Side-chain replacements in a minibinder against a bacterial DUF3349 protein

The surface covered by this binder was mostly loop. It belonged to a bacterial DUF3349 domain-containing protein and came from two stretches of the chain, where glycines lay among hydrophobic side chains, with an acidic patch to one side. The binder was a helical minibinder of 69 residues.

Target sequence: MDNQLSPLDKELYRRIDEVLHYLWDPIGVAGMPGARDEYDAYLPQVFSLLKAGAGADEIADCLTEISTQAIGLGNNQERDRQIAELLLEWKAQISEP

Starting binder: SARSQRREIRAILREIERLLRENDVDDMFYYPYRFARERFAEAGDDEMELNKALWLSRINLRKLKKALQ

Predicted structure:
Amino acid sequence: MDNQLSPLDKELYRRIDEVLHYLWDPIGVAGMPGARDEYDAYLPQVFSLLKAGAGADEIADCLTEISTQAIGLGNNQERDRQIAELLLEWKAQISEP
Amino acid sequence: SARSQRREIRAILREIERLLRENDVDDMFYYPYRFARERFAEAGDDEMELNKALWLSRINLRKLKKALQ
Repeated sequence: MDNQLSPLDKELYRRIDEVLHYLWDPIGVAGMPGARDEYDAYLPQVFSLLKAGAGADEIADCLTEISTQAIGLGNNQERDRQIAELLLEWKAQISEP
Repeated sequence: SARSQRREIRAILREIERLLRENDVDDMFYYPYRFARERFAEAGDDEMELNKALWLSRINLRKLKKALQ
């Protein structure tokens, strides 16, 4: 990861990583040993959206595009919206003094 | 199709089992295999669940091959 990330940015990145693996997890890898890195390729684009001020709709659309196009699973817009809102809550929590 | 997905998953799982046995791996390497097998068995004819099991099987094979290099 880029050495230029602030401590707060590093924490946000880690939270995204945890949310995608444990809570979003469209494949169901969370219980499989050795699969912790399966969503790593998607972390930068989600992080960039959050840093750019993207709202829940934009983040949810990103998650849906990943699950339907990159992974090839059916969409679950309700899950993706819930995950997008959670990611925004983490961003807000991390940014609070 | 479910039939095509099951055929592919079975082929992958057989290859994983072969690699595990031929390389006399530590017991911990068997856990991802058992995980994928359980998801496959649970999927039945549900094509979405079979697609997930297919992904899990492919991930398992890829990680195992990398670990055995």

Every structure and every effect on binding here was computed, a judgment drawn from a predicted interface with no measurement behind it.

In the starting model, the binder's second helix lay against target Gly31, Met32 and Pro33. Its third helix ran from target Ile71, Gly72 and Leu73, across Ile27 and Val29, to the acidic Asp37 and Glu38. Each mutant was built on the best design up to that point, the current lead, and compared with it.

1. We begin in the binder's third helix, with Trp55 to His. Predicted affinity went up. The tryptophan had rested against target Ile27 and Ile71 and hydrogen-bonded to the Ile71 backbone. Histidine kept the packing and the bond at Ile71, while binder Ile59 took over the contact with Ile27. Perhaps the smaller ring let the helix settle more comfortably. His55 was carried forward.

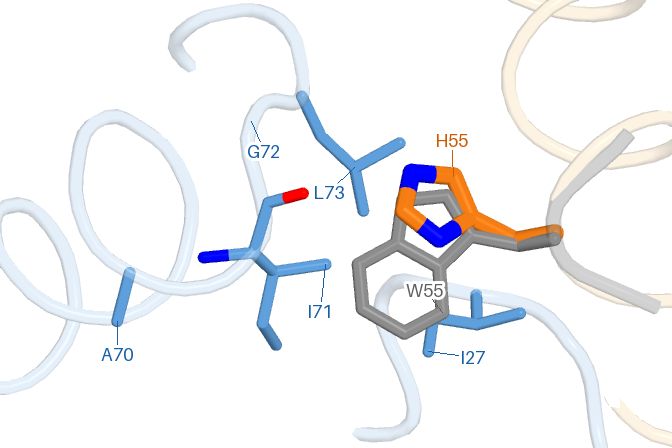
Trp55 to His, with the old side chain in gray, the new one in orange, and target residues including Ile27, Ile71 and Leu73 in blue. Here and below, any dashes link polar atoms that lie close in one sampled model; only those that persist from model to model count as bonds in the text.

2. Next door, the Leu56 to Tyr mutant looked like a far worse binder than the current lead in the prediction. Leucine had nestled among target Ile27, Val29 and Met32, and with tyrosine the binder could not be placed reliably. That hydrophobic patch probably had no room for a long ring with a polar tip. Leu56 stayed.

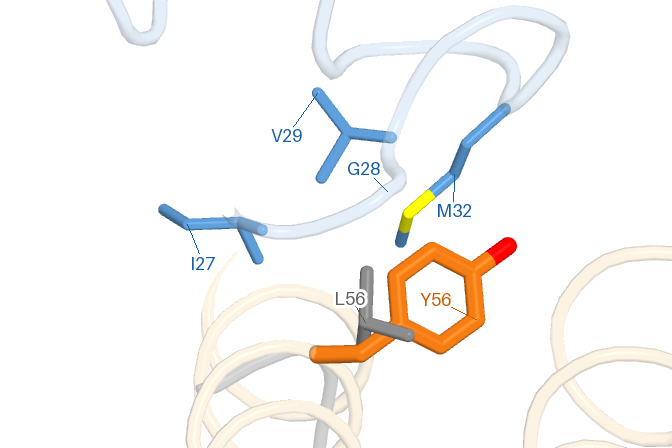
Leu56 to Tyr, beside target Ile27, Val29 and Met32.

3. Put simply, Glu17 to Arg, in the first helix, was predicted to make the binder stick less tightly. Neither side chain had a lasting contact with the target, although binder Pro32 lost its hold on target Pro33. The contacts did not explain how this charge reversal acted, and it was dropped.

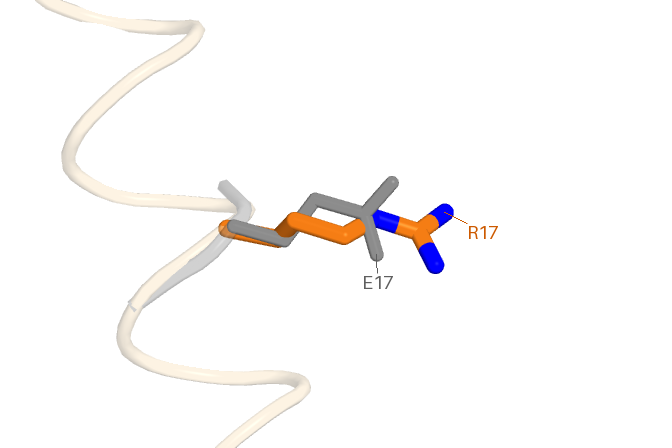
Glu17 to Arg, with no target residue near enough to draw.

4. With Lys52 to Met and Arg62 to Lys introduced in the third helix, computed affinity fell steeply. Lys52 had only grazed target Pro26, Ile27 and Leu73, whereas Arg62 had formed a salt bridge with target Glu38. Lysine keeps the charge but lacks arginine's forked end, which pairs well with a carboxylate. That may have mattered, but the modelled complex was too uncertain to tell, and neither replacement was kept.

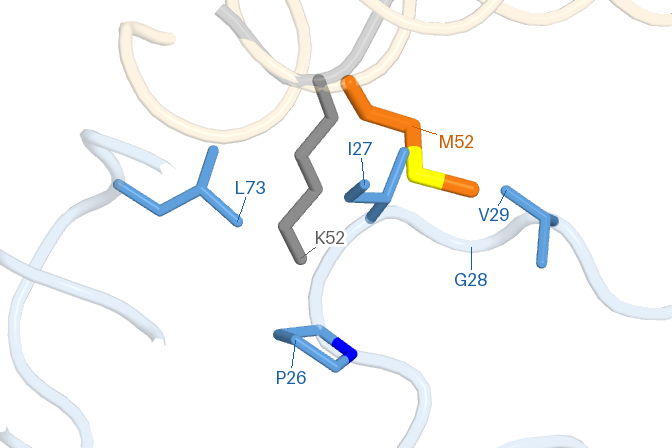
Lys52 to Met, laid onto the earlier design's pose, near target Pro26, Ile27 and Leu73.

5. Pro32 to Trp in the second helix, with Arg62 to Tyr in the third, was predicted to be a strongly affinity-reducing change. Binder Pro32 had leaned on target Pro33, and tryptophan brought far more bulk there. Tyrosine, being neutral, could not preserve the salt bridge to target Glu38. Either could explain why no dependable binding mode emerged, and the current lead stood.

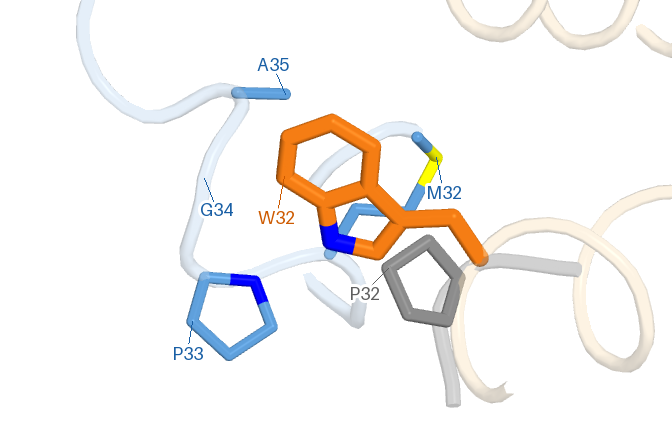
Pro32 to Trp, facing target Met32, Pro33 and Gly34.

6. For the mutant combining Ala36 to Tyr and Ile59 to Asn, predicted affinity went sharply down. Ala36, in the second helix, had just brushed target Met32, while Ile59, in the third, had lain against target Ile27 and Glu38. The new complex was poorly defined, so crowding by tyrosine and the loss of a hydrophobic surface at 59 both remained possible causes. Both replacements were discarded.

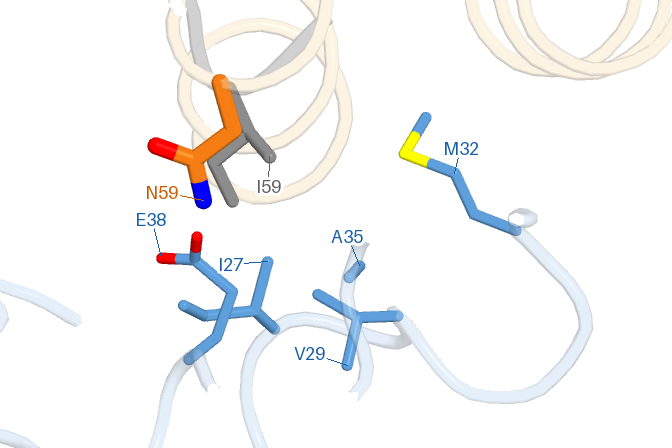
Ile59 to Asn, superposed on the earlier design's pose, with target Ile27, Met32 and Glu38.

7. The mutant with Pro32 to Leu and Asn51 to Asp looked, by computation, like a much poorer binder than the current lead. Pro32 had contacted target Pro33, and Asn51, in the third helix, had touched target Leu73 and hydrogen-bonded to the Gly72 backbone. Aspartate trades a hydrogen-bond donor for a negative charge, which a backbone carbonyl would disfavor. No trustworthy geometry was available to check that idea, and the pair was set aside.

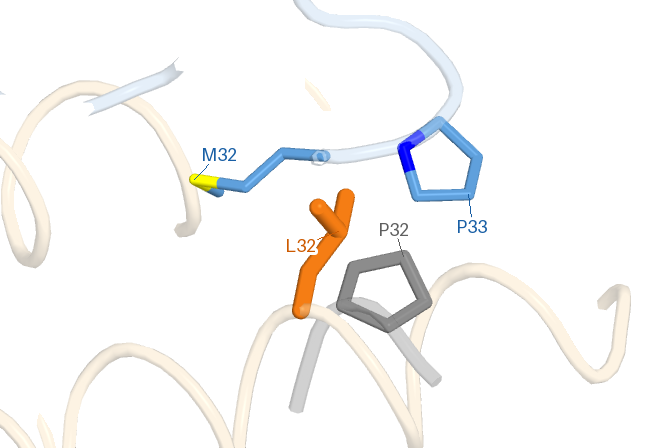
Pro32 to Leu, next to target Met32 and Pro33.

8. Returning His55 to Trp while changing Leu56 to Tyr was expected to make the binder stick far less tightly. His55 had engaged target Ile71, and Leu56 the patch around target Val29, but the mutant found no convincing placement. Tyr56 had now fared badly beside either residue at 55, making it the likelier culprit. The current lead was unchanged.

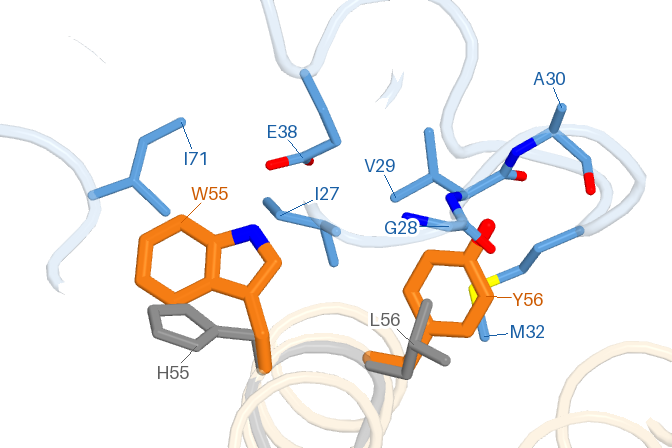
His55 to Trp and Leu56 to Tyr, laid onto the earlier design's pose, with target Ile27, Val29, Met32 and Ile71.

9. With Gln5 to Leu and Leu56 to Ala introduced, modelled affinity fell. Position 5, in the first helix, held no steady contact either way. Alanine scarcely reached target Ile27, Val29 and Met32, suggesting that it underfilled the space leucine had occupied. Binder Phe35 picked up target Val29 and binder Arg39 bonded to the target's Gly28 backbone, but binder Lys63 lost its links to target Gly34 and Glu38. The mutant was not kept.

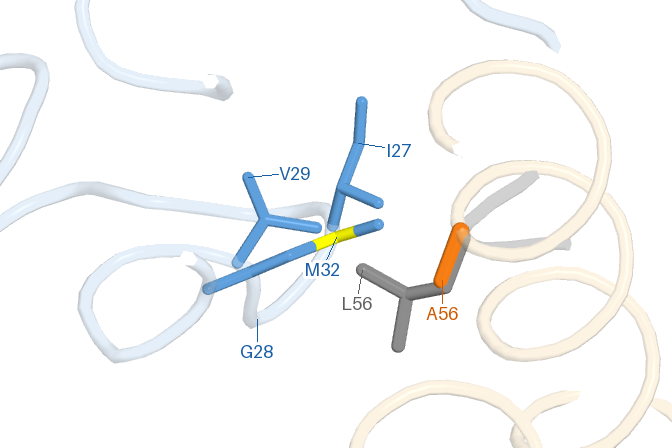
Leu56 to Ala, opposite target Ile27, Val29 and Met32.

10. Pro32 to Met, on its own, was predicted to be an affinity-enhancing change. Where proline had met only target Pro33, methionine also reached the target's own Met32, and binder Met28 came to rest on Pro33 too. A flexible hydrophobic chain plausibly followed this loop more closely, and removing a proline may have eased the helix. This mutant became the current lead.

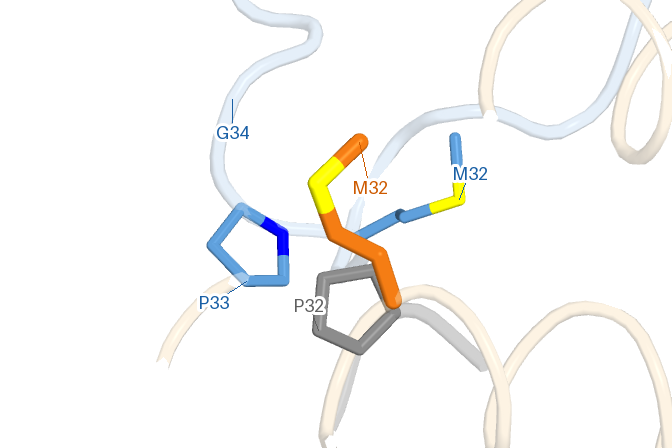
Binder Pro32 to Met, against target Met32, Pro33 and Gly34.

11. For Phe35 to Leu together with Asn51 to Leu, predicted affinity went down a long way. In the second helix, Phe35 had covered target Gly31 and Met32, and leucine retained only Met32. Leu51 lost the hydrogen bond to target Gly72 and merely skimmed Leu73. Binder Arg39 gained a bond to the target's Gly28 backbone, while binder Lys63 slipped off target Gly34. Looser packing at either replaced site could have been responsible, and both were rejected.

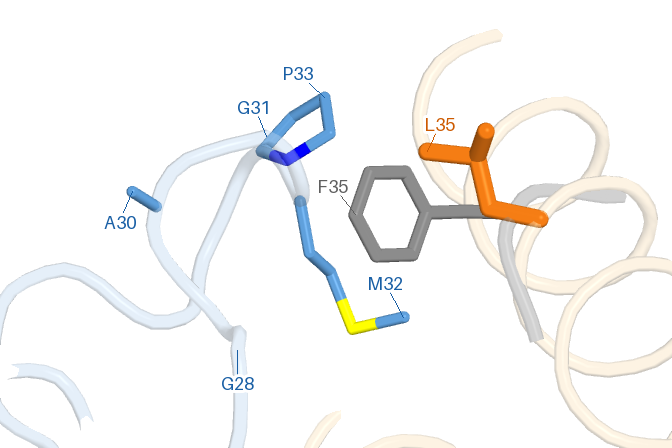
Phe35 to Leu, near target Gly31, Met32 and Pro33.

12. The mutant carrying Met48 to Glu and Asn51 to Lys, both in the third helix, looked like a better binder in the model. In the current lead, Met48 had no longer held a steady contact. Glutamate lay along target Leu73 and hydrogen-bonded to the Gly74 backbone, as suits a carboxylate near a backbone amide. Lys51 gave up the Gly72 bond but stayed against Leu73. Binder Lys52 also settled on Leu73, and His55 replaced Ile59 against target Ile27. The credit could not be divided, and both replacements went forward.

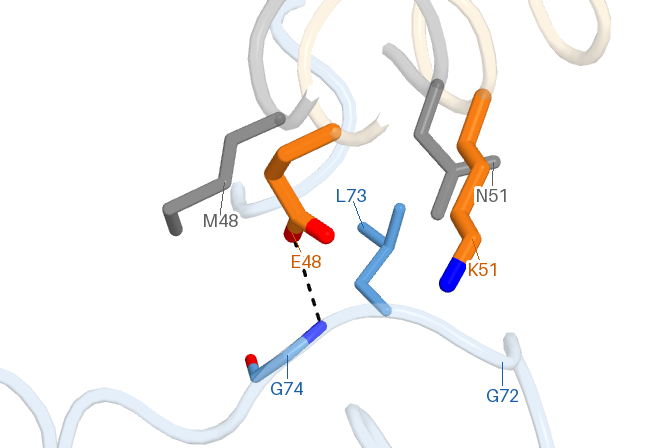
Met48 to Glu and Asn51 to Lys, around target Gly72, Leu73 and Gly74.

13. In plain terms, Lys51 to Trp was predicted to loosen the binder's grip greatly. Lysine had lain against target Leu73, but tryptophan hardly reached it, and neighboring Lys52 lost its contact there as well. A slender, flexible chain seemed to fit around that leucine better than a broad, rigid ring. Lys51 remained.

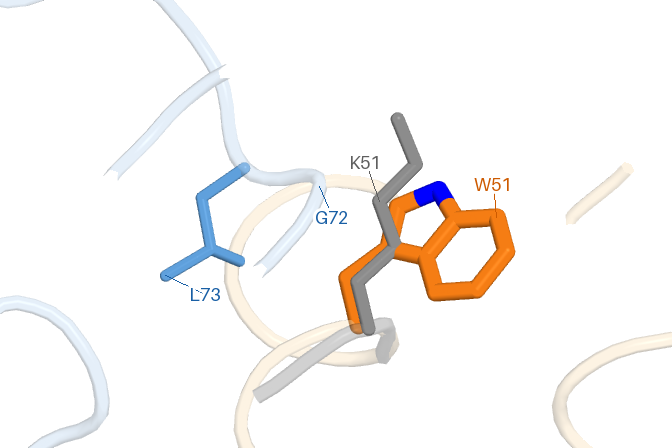
Lys51 to Trp, beside target Gly72 and Leu73.

14. With Met32 to Leu and Phe35 to His introduced in the binder's second helix, computed affinity fell heavily. The original pair had spanned target Gly31 through Pro33, whereas the mutant's position on the target was uncertain. Leucine has less reach than methionine, and histidine is more polar than phenylalanine, so either might have spoiled that hydrophobic cover. Neither was retained.

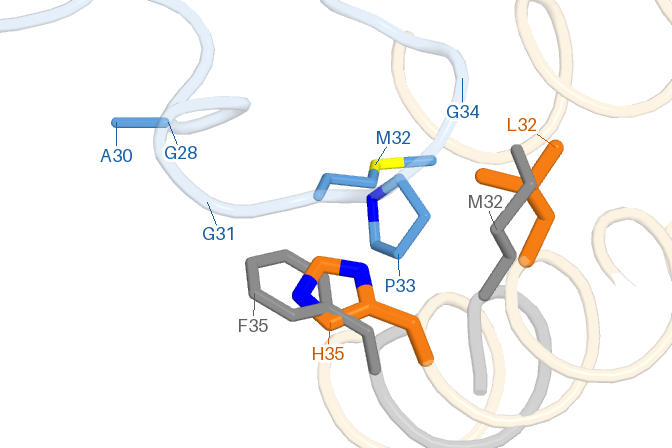
Binder Met32 to Leu and Phe35 to His, with target Gly31, Met32 and Pro33.

15. Arg39 to Trp with Lys52 to Tyr was, in the prediction, a severely affinity-reducing change. From the second helix, Arg39 had hydrogen-bonded to the backbone of target Gly28, and from the third, Lys52 had contacted target Ile27 and Leu73. Bulky rings may have been unable to follow those flexible chains, though there was no reliable complex to inspect. The current lead stood.

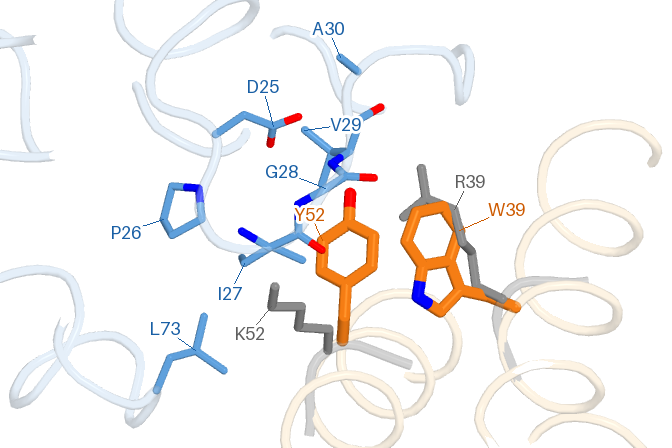
Arg39 to Trp and Lys52 to Tyr, overlaid on the earlier design's pose, near target Ile27, Gly28 and Leu73.

16. For His55 to Trp combined with Ile59 to Asp, predicted affinity dropped steeply. His55 had held target Ile27 and Ile71, and Ile59 had by now been resting on target Met32 and Glu38. The mutant had no well-defined binding mode. Aspartate would probably be repelled by Glu38, but tryptophan had already been the poorer choice at 55, so both may have contributed. Both were dropped.

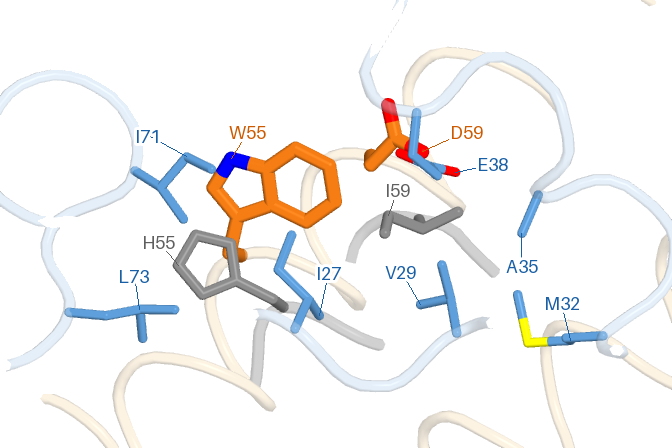
His55 to Trp and Ile59 to Asp, with target Ile27, Met32, Glu38 and Ile71.

17. Gln5 to Leu alone was predicted to leave the binder sticking about as tightly as before. Neither residue engaged the target steadily, and although binder Lys51 lost contact with target Leu73, no clear cost followed. In hindsight, this pointed to Ala56 as the problem in mutant 9, albeit on an earlier background. Gln5 stayed.

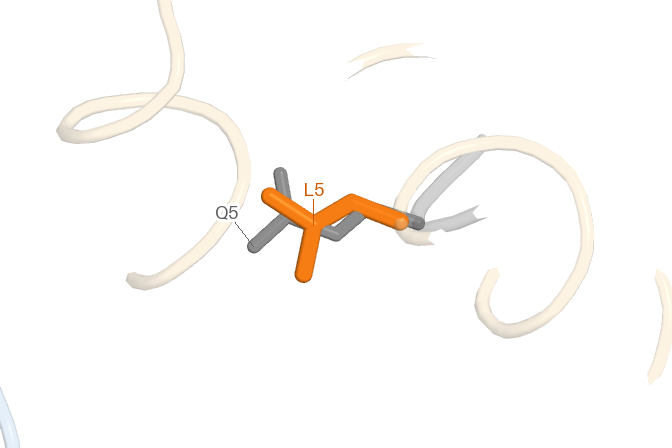
Gln5 to Leu, with no target residue within drawing distance.

18. With Tyr31 to Arg and Asn60 to Ala introduced, modelled affinity rose. In the second helix, arginine rested on target Pro33 just as tyrosine had. In the third, alanine gave up asparagine's faint touch on target Met32. These contacts did not account for the gain. Added positive charge might suit an acidic target, and alanine favors helices, but neither replacement was tested alone. Both were carried forward.

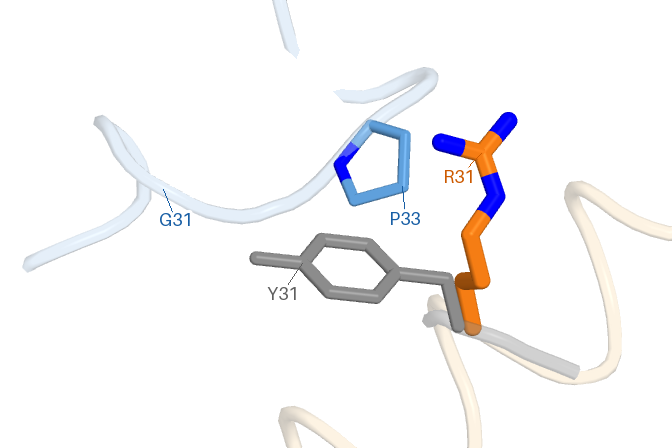
Tyr31 to Arg, next to target Gly31 and Pro33.

19. Met28 to Phe with Phe35 to Ile, both in the binder's second helix, was computed to reduce affinity greatly. Met28 had covered target Pro33 and Gly34, and phenylalanine kept only Pro33. Ile35, like Leu35 earlier, held target Met32 but lost Gly31, and binder Lys52 parted from target Ile27. A flat hydrophobic ring at 35 may lie especially well against glycine, though that position was never changed alone. Neither replacement was kept.

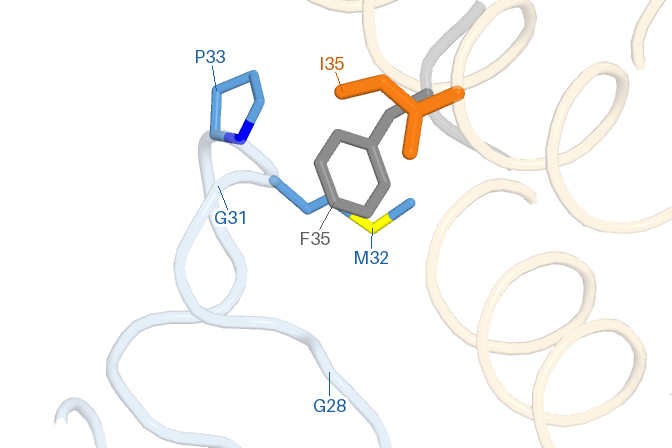
Phe35 to Ile, facing target Gly31, Met32 and Pro33.

The best design overall was therefore mutant 18, predicted to bind far better than the start. It carried Tyr31 to Arg, Pro32 to Met, Met48 to Glu, Asn51 to Lys, Trp55 to His and Asn60 to Ala.

Final binder: SARSQRREIRAILREIERLLRENDVDDMFYRMYRFARERFAEAGDDEEELKKALHLSRIALRKLKKALQ

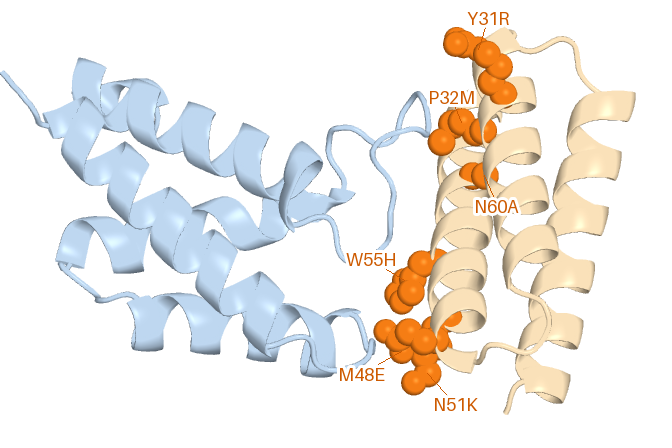
The whole final complex, with the target in pale blue, the binder in pale orange, and side chains that differ from the start as orange spheres.

So what did this target want? At the center, the predictions favored medium-sized hydrophobic side chains: binder Leu56 against target Ile27, Val29 and Met32, with Ile59 close by. Beside them, the compact His55 was preferred to tryptophan for bonding to the target's Ile71 backbone. Over target Gly31 to Gly34, they favored the binder's flexible Met28 and Met32 and aromatic Phe35, accompanied by Arg31.

Around that center, they favored long, charged side chains: binder Glu48, Lys51 and Lys52 about target Leu73, Arg39 at the target's Gly28 backbone, and Arg62 and Lys63 opposite target Glu38 and Asp37. The clearest things to avoid were tyrosine at binder position 56, tryptophan at 51 and, less severely, arginine at 17. Paired replacements argued more tentatively against shrinking Leu56, making position 59 polar or acidic, or giving up Phe35 or Arg62.